A loop phenylalanine, flanked by aromatic side chains from the neighbouring strands, dominates this site on adenosylmethionine decarboxylase from a Desulfurococcaceae archaeon. The binder is a helical miniprotein of 78 residues. All structures and binding outcomes described here are computed predictions, and none is an experimental measurement.

Target sequence: MGEDRVVGKHVFGELYGISDTQPDKLRELLLRAAEVANMHVVDSMVYDRGTVYGAVVLVEESHLAIHVFRGFSYALLDIYTCGDKSTPEEAYEYVVRELKPARYTRSYVDRSSA

Starting binder sequence: SGGPLSEEEKEALEEDVYERLQAKFKEYKGSERAQEAIIRFLVWLHEKFAAGEPDRDEVERRVEELFAEAKRIAEEDQ

A model of the two together, with the target as the first chain:
């Protein structure tokens, strides 16, 4: 039988009540989160559009990304991995611990064949 | 007629809407539910400008709807 296969672990959510910061500090934070999750960094980048700023870390297993909405104390955090040994939940909680939101959400999707 | 916005027009619209949203966000500091409604719209706005061709009339209509909703929520929370 054929089957729909979605390979990967996806942890994502929203952070409320955070303080604004600098894009380079977000990049460093995600680099540390990748280490916590046993992910292998390939490259990273930052951006700042004034209204929204953030960082992306490309790993061999996929990526980590954060978008901060300047002036709204709000961020979107997204961690995706195809690696069996990766622990994206640990990376997510590391970011939460460092950014200290007043509250946050976290959703996890793990779709692996067999 | 409402043709596609230039890049300058997109930037100006986004900045204008953002400033209005920030003012409302501060206005509703006493209502977490009203502030969350504004955040939901902010996420939609970000996706619209990042991935698509924003339509000025649609954006302005949705802003009006949001502000009416946020007002109702804030009044319920008092």
């Amino acid at each position: 039988m054929g089957e729909d296969r979605v390979v990967g672990k996806h942890v994502f959510g929203e952070l409320y009540g955070i303080s604004d910061t600098q894009p380079d500090k977000l990049r460093e934070l995600l680099l540390r989160a990748a280490e916590v999750a046993n992910m292998h960094v390939v490259d990273s980048m930052v951006y700042d559009r004034g209204t929204v700023y953030g960082a992306v870390v490309l790993v061999e297993e996929s990526h980590l990304a954060i978008h901060v909405f300047r002036g709204f104390s709000y961020a979107l955090l997204d961690i995706y991995t195809c690696g069996d040994k990766s622990t994206p939940e640990e990376a997510y909680e590391y970011v939460v611990r460092e950014l200290k939101p007043a509250r946050y959400t976290r959703s996890y999707v793990d779709r692996s064949s067999a | 007629s409402g043709g596609p916005l230039s890049e300058e027009e997109k930037e100006a619209l986004e900045e204008d809407v953002y400033e209005r949203l920030q003012a409302k966000f501060k206005e509703y500091k006493g209502s977490e539910r009203a502030q969350e409604a504004i955040i939901r719209f902010l996420v939609w706005l970000h996706e619209k400008f990042a991935a698509g061709e924003p339509d000025r009339d649609e954006v302005e209509r949705r802003v009006e709807e949001l502000f009416a909703e946020a007002k109702r929520i804030a009044e319920e929370d008092q």

The phenylalanine, target Phe72, is surrounded by binder Tyr18, Leu21, Gln22 and Phe25 from helix 1, and Ile38 and Leu42 from helix 2. Helix 2 also lies against target Tyr16, Val52, Phe69 and Tyr74. Each mutant is built on and compared with the template, meaning the best design so far. Mutations always refer to the binder.

## Mutant 1

Glu14Thr/Gln22His alters helix 1, where binder Glu14 grazes target Thr51, and Gln22 rests on target Phe72 and hydrogen-bonds to the Arg70 backbone. Carrying these mutations, the design probably binds about as well as the template, which is kept. His22 still meets Phe72 and bonds to the target Gly71 backbone, apparently an adequate exchange, although binder Tyr18 loses its bond to Thr51.

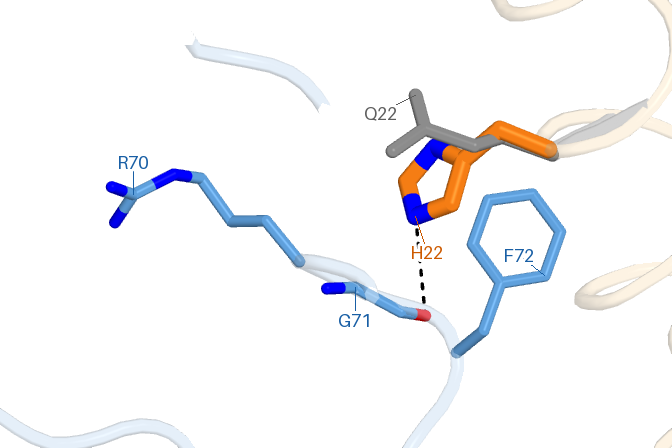
Gln22His near target Arg70, Gly71 and Phe72, with the old side chain gray, the new one orange and target residues blue. Dashes in these pictures mark polar contacts in a single prediction; the text goes by what most predictions agree on, which may be fewer bonds.

## Mutant 2

Glu14Arg/Ile39His/Leu42Ile replaces the glutamate beside target Thr51, an isoleucine on target Tyr16 and Tyr74, and a leucine on target Phe69 and Phe72. Predicted engagement persists essentially unchanged, and the template stays. His39 and Ile42 preserve the packing, and His39 bonds to the Phe72 backbone. This may offset placing Arg14 near the like charge of target Arg49 and losing binder Arg40's links to target Glu14 and Tyr16.

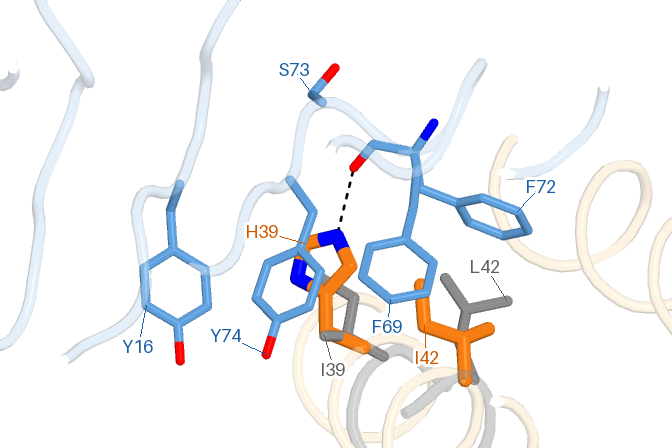
Ile39His/Leu42Ile with target Tyr16, Phe69, Phe72 and Tyr74.

## Mutant 3

Leu21Ile/Gln22Arg/Ile38Asn changes side chains that all touch target Phe72. Modelled binding is far looser than the template's. No reliable pose emerges, so new contacts cannot be assigned. A more polar pocket may suit the phenyl ring poorly, but the individual effects are unresolved.

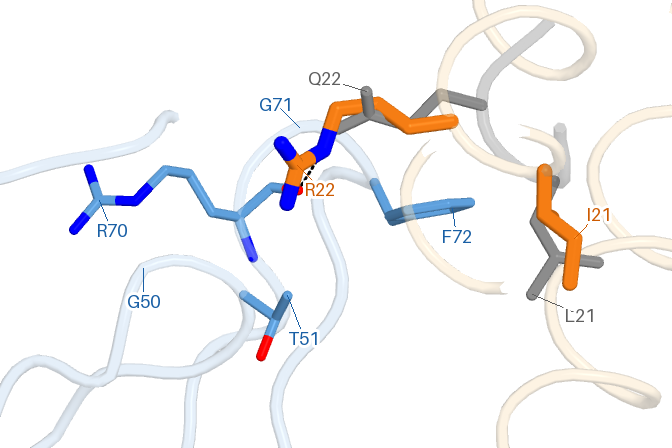
Leu21Ile/Gln22Arg with target Thr51, Arg70, Gly71 and Phe72.

## Mutant 4

Phe25Ser/Leu42Ala shrinks two neighbours of target Phe72, the second of which also meets target Phe69. One would expect this mutant to bind about as tightly as the template, and it is not adopted. Both small residues still reach Phe72, though binder Leu21 no longer does. Binder Ile39 gains contact with Phe72 and Val43 with Phe69, suggesting that repacking makes up for the lost bulk.

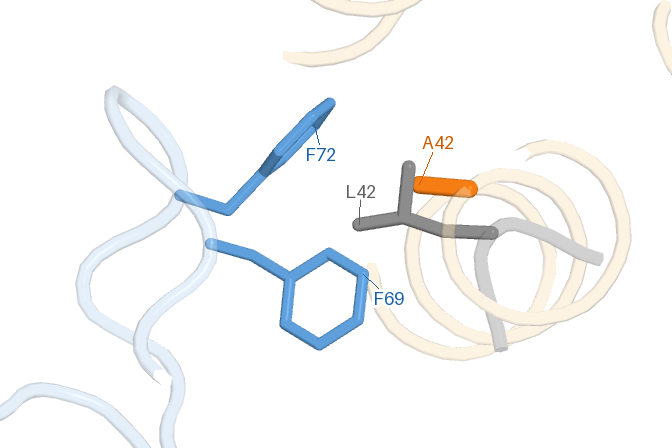
Leu42Ala with target Phe69 and Phe72.

## Mutant 5

Glu14Asn/Leu21Lys affects a marginal contact with target Thr51 and a hydrophobic one with target Phe72. With these mutations, the design is probably a much weaker binder than the template. It cannot be placed on the target with confidence. The cost of burying a lysine charge in the Phe72 pocket is a plausible cause.

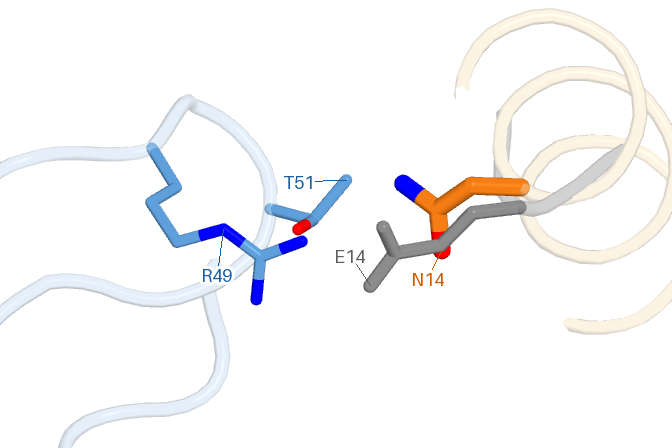
Glu14Asn, laid onto the earlier design's pose, with target Arg49 and Thr51.

## Mutant 6

Leu21Val/Phe25Leu trims helix 1 side chains that lie against target Phe72. Computed engagement of the target wanes. Both replacements still touch the ring, perhaps less snugly. Hydrogen bonds also shift: binder Glu14 gains one to target Thr51, binder Gln22 switches from the target's Arg70 backbone to Gly71, and binder Arg40 loses its bond to target Tyr16.

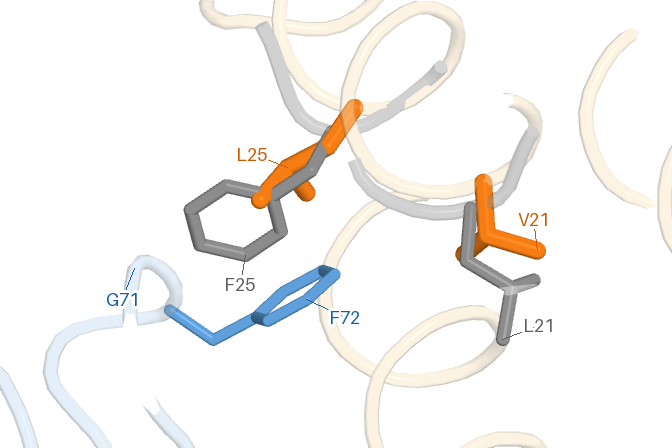
Leu21Val/Phe25Leu with target Gly71 and Phe72.

## Mutant 7

Ile38Glu/Ile39Val changes adjacent helix 2 residues, the first against target Phe72 and the second against target Tyr16 and Tyr74. For this pair, the prediction is looser binding. Glu38 makes no lasting contact and Val39 reaches only Tyr74, so reduced hydrophobic cover of the target's rings is the likely explanation.

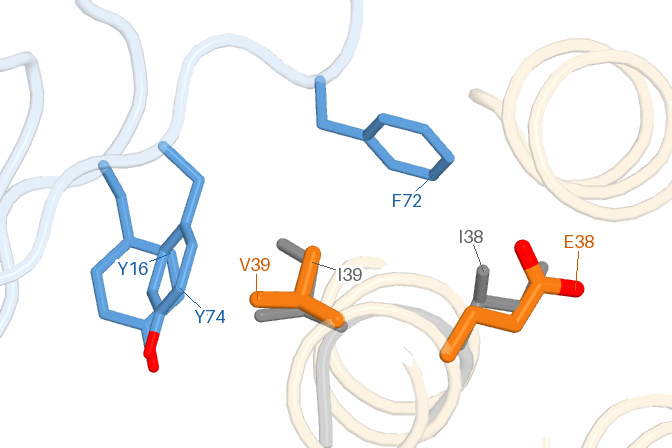
Ile38Glu/Ile39Val with target Tyr16, Phe72 and Tyr74.

## Mutant 8

Tyr18Phe/Leu21Tyr/Arg40Gln spans both contact helices. Tyr18 and Leu21 flank target Phe72, and Tyr18 bonds to the target Thr51 backbone. Arg40 forms a salt bridge with target Glu14 and hydrogen bonds with target Tyr16 and Tyr74. One would expect this mutant to bind far more weakly than the template. Its pose is uncertain, but a missing hydroxyl at 18, crowding at 21 and lost charge at 40 could each contribute.

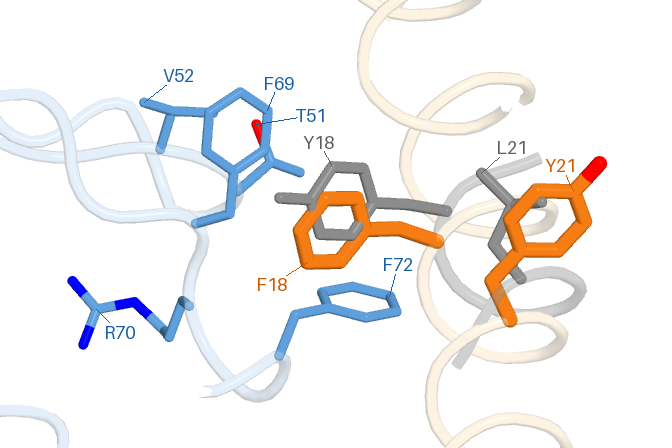
Tyr18Phe/Leu21Tyr with target Thr51, Val52, Phe69, Arg70 and Phe72.

## Mutant 9

Ile39Thr/Arg40Phe/Leu42Lys rewrites the stretch of helix 2 that contacts target Glu14, Tyr16, Phe69, Phe72 and Tyr74. Carrying these mutations, the binder is probably much weaker than the template. No dependable complex is obtained. Polar threonine and charged lysine may be poor partners for the aromatic surface, although their effect cannot be separated from removal of the arginine.

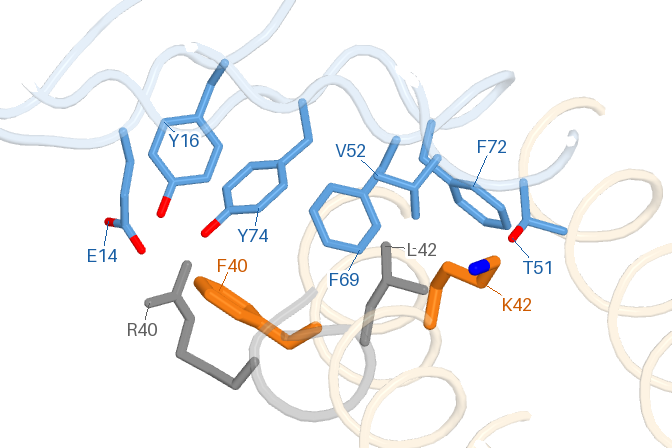
Arg40Phe/Leu42Lys with target Glu14, Tyr16, Phe69, Phe72 and Tyr74.

## Mutant 10

In Glu14Ile/Phe25Ile/Glu32Asp, the original residues respectively brush target Thr51, lean on target Phe72 and make no stable contact. Predicted engagement declines. Ile25 still meets Phe72, Ile14 and Asp32 have no regular partner, and binder Arg40 loses its bond to target Tyr16. Isoleucine, being β-branched, may suit helix 1 less well, but the contacts offer no firm explanation.

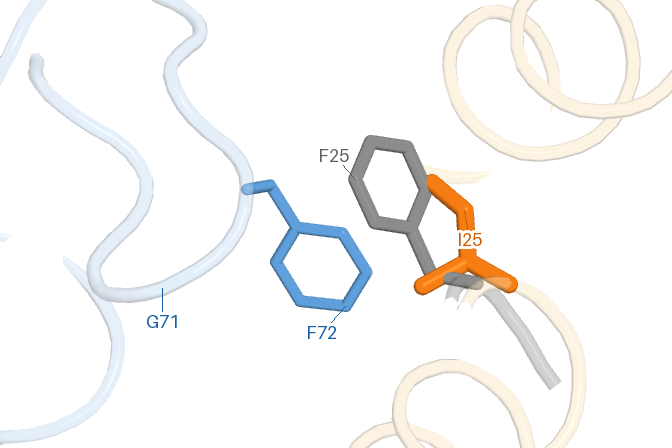
Phe25Ile with target Gly71 and Phe72.

## Mutant 11

Phe25Leu/Glu36Asp/Arg40Phe alters a neighbour of target Phe72 and the salt-bridge partners of target Arg103 and Glu14. This combination is modelled to bind more loosely than the template. Leu25 keeps Phe72, Asp36 keeps Arg103, and binder Glu32 also pairs with Arg103. Phe40 finds no stable contact, making loss of the arginine a reasonable suspect.

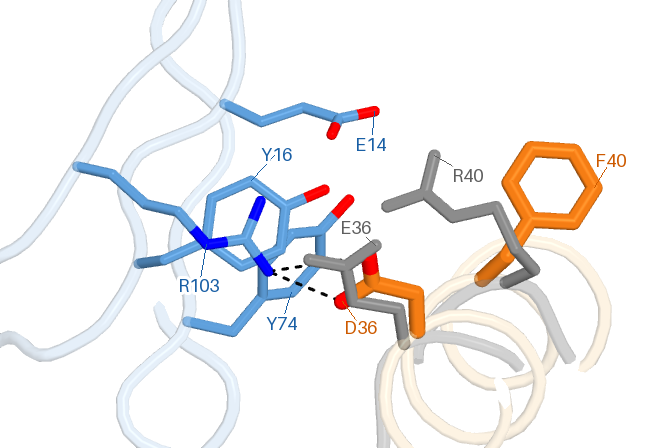
Glu36Asp/Arg40Phe with target Glu14, Tyr16, Tyr74 and Arg103.

## Mutant 12

Arg40Trp/Val43Ile replaces the arginine bonded to target Glu14, Tyr16 and Tyr74, and enlarges a valine resting on Tyr74. Weaker binding than the template's is expected. Ile43 stays on Tyr74, whereas Trp40 only skims Tyr16. Aromatic bulk seems a poor substitute for a flexible, charged side chain here.

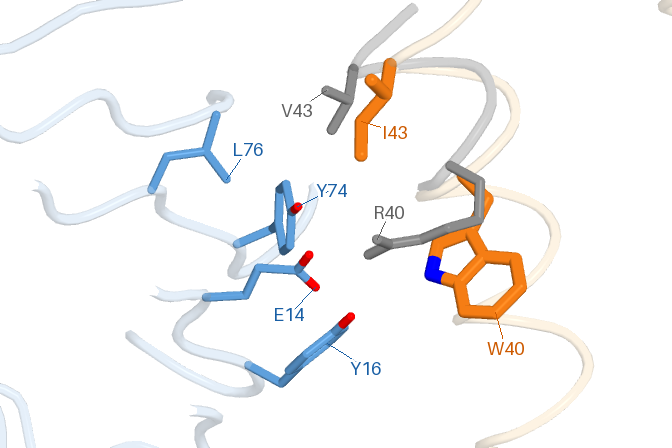
Arg40Trp/Val43Ile with target Glu14, Tyr16, Tyr74 and Leu76.

## Mutant 13

Leu21Phe/His46Lys exchanges a leucine touching target Phe72 and a histidine lying on target Val52 and Phe69. The resulting binder is probably weaker than the template. Phe21 retains its contact, but Lys46 merely brushes target Thr51 and Val52. The flat histidine ring may cover this patch better, and Phe21 could also fit less well.

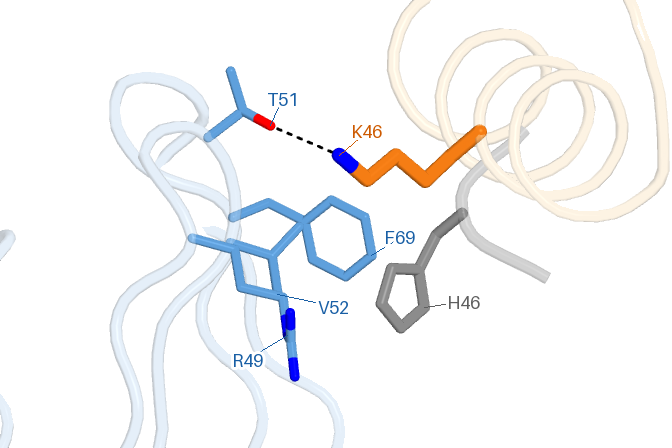
His46Lys with target Arg49, Thr51, Val52 and Phe69.

## Mutant 14

Glu32Lys/Arg40Tyr reverses a helix 2 charge that has no regular partner and replaces the arginine linked to target Glu14, Tyr16 and Tyr74. Modelled engagement falls. Tyr40 bonds only to Tyr16, and Lys32 makes no lasting contact. The lost salt bridge, a less suitable charge at 32, or both may be responsible.

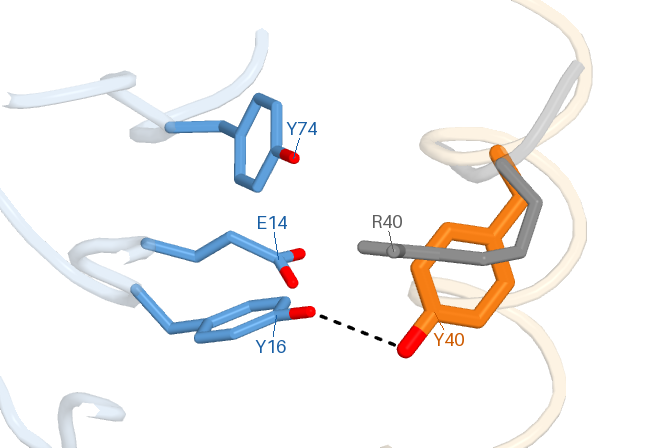
Arg40Tyr with target Glu14, Tyr16 and Tyr74.

## Mutant 15

Glu11Arg/Leu66Ser changes positions in helices 1 and 3, neither in sustained contact with the target. Here the prediction is tighter binding, and the mutant becomes the template. Neither new residue engages the target, although binder Glu36 now leans on target Tyr16. That contact also appears in mutants 1, 13 and 14, so it does not explain the gain.

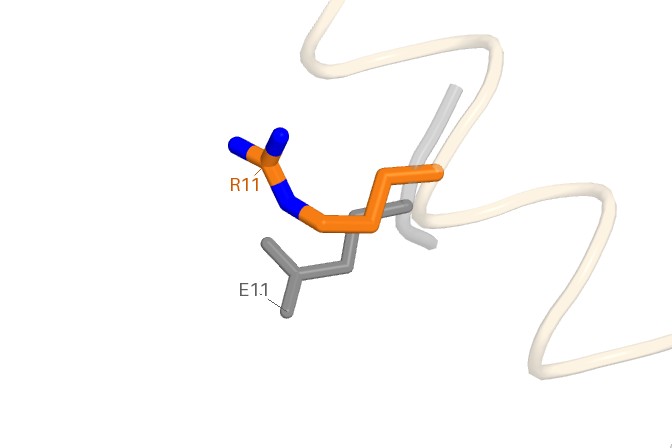
Glu11Arg, with no target residue close enough to be drawn.

## Mutant 16

Gln22Leu/Leu42Ala modifies both sides of the pocket for target Phe72, where Gln22 also bonds to the target Arg70 backbone and Leu42 touches target Phe69. One would expect this mutant to bind more tightly, and both mutations are carried forward. Leu22 covers target Gly71 and Phe72. Binder Ala42, Ile38 and Ile39 meet Phe72, and Val43 reaches Phe69. Alanine may let helix 2 settle closer while leucine adds nonpolar surface, though neither is tested alone.

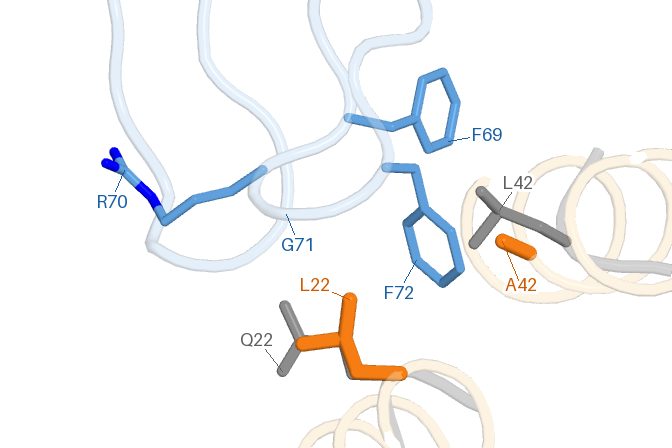
Gln22Leu/Leu42Ala with target Phe69, Arg70, Gly71 and Phe72.

## Mutant 17

Leu22Lys/Arg40Val replaces the leucine on target Gly71 and Phe72 and the arginine bonded to target Glu14, Tyr16 and Tyr74. Carrying this pair, the binder is probably weaker than the template. Lys22 keeps Phe72 but not Gly71, and Val40 has no stable partner, presumably being too short and nonpolar. Either loss could matter.

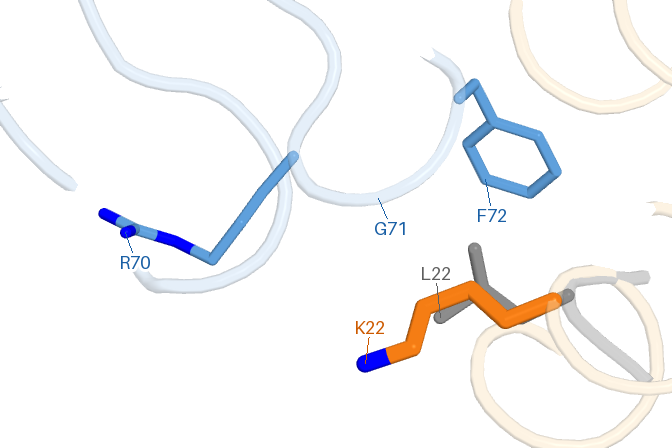
Leu22Lys with target Arg70, Gly71 and Phe72.

## Mutant 18

Glu36Asp/Phe41Met/Ala50Val lies along helix 2, where Glu36 touches target Tyr16 and pairs with target Arg103, while Phe41 and Ala50 lack steady contacts. Predicted engagement intensifies, and this mutant becomes the template. Asp36 keeps the salt bridge, binder Glu32 settles against Arg103, and Val50 reaches target Arg49. Extending the interface at both ends of the helix may account for the gain.

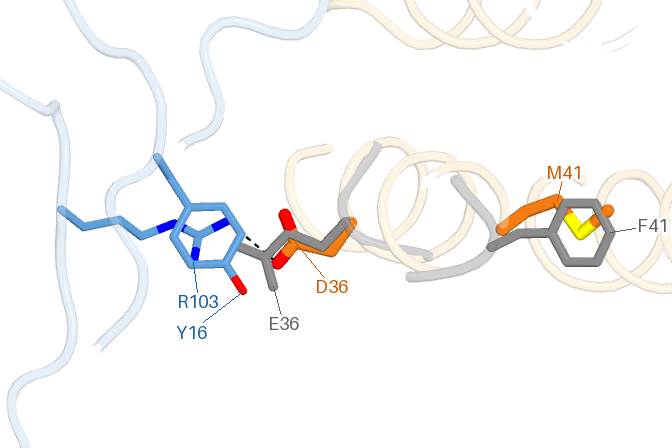
Glu36Asp/Phe41Met with target Tyr16 and Arg103.

## Mutant 19

Trp44Glu/Lys71Arg changes residues of helices 2 and 3 that have no persistent target contact. Computed binding is much like the template's, and the mutations are not retained. The new side chains also stay off the target, consistent with the neutral result, although binder Leu21 loses touch with target Phe72.

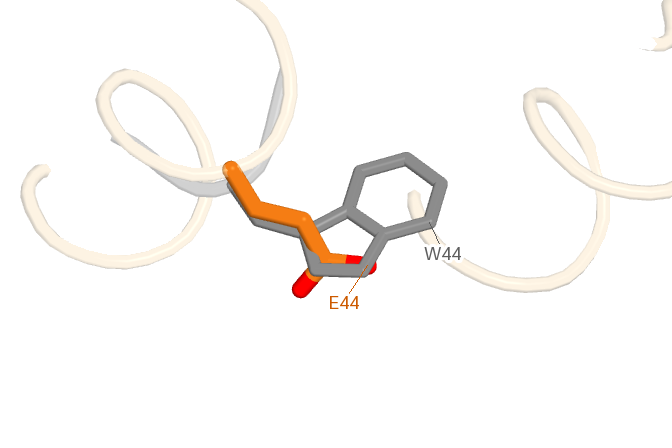
Trp44Glu, with no target residue near enough to be shown.

## Final design and site preferences

The best design is mutant 18, which carries Glu11Arg/Gln22Leu/Glu36Asp/Phe41Met/Leu42Ala/Ala50Val/Leu66Ser. It is predicted to bind far better than the starting design, with a confidently modelled interface.

Final binder sequence: SGGPLSEEEKRALEEDVYERLLAKFKEYKGSERAQDAIIRMAVWLHEKFVAGEPDRDEVERRVEESFAEAKRIAEEDQ

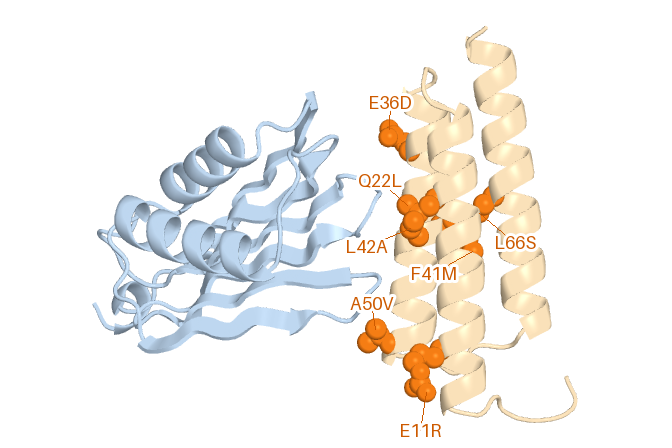
The final complex, with the target pale blue, the binder pale orange and side chains that differ from the start as orange spheres.

The predictions favor a largely nonpolar pocket around target Phe72, formed by binder Tyr18, Leu21, Leu22, Phe25, Ile38, Ile39 and a small Ala42, with Tyr18 also bonding to the target backbone at Thr51 and Arg70. Beside it, they favor aliphatic Ile39 and Val43 and the His46 ring over target Tyr16, Tyr74, Phe69 and Val52. At the edges, the best model pairs acidic binder residues 32 and 36 with target Arg103, and sets binder Glu14 and Val50 against target Arg49.

The predictions disfavor combinations that place polar residues at binder position 38, put lysine at 21, 22, 42 or 46, or otherwise replace Leu21. They also favor keeping Arg40, since every mutant lacking it fares worse, although it is not among the final model's steady contacts. Because all mutations are tested in groups, these preferences for individual positions remain inferences.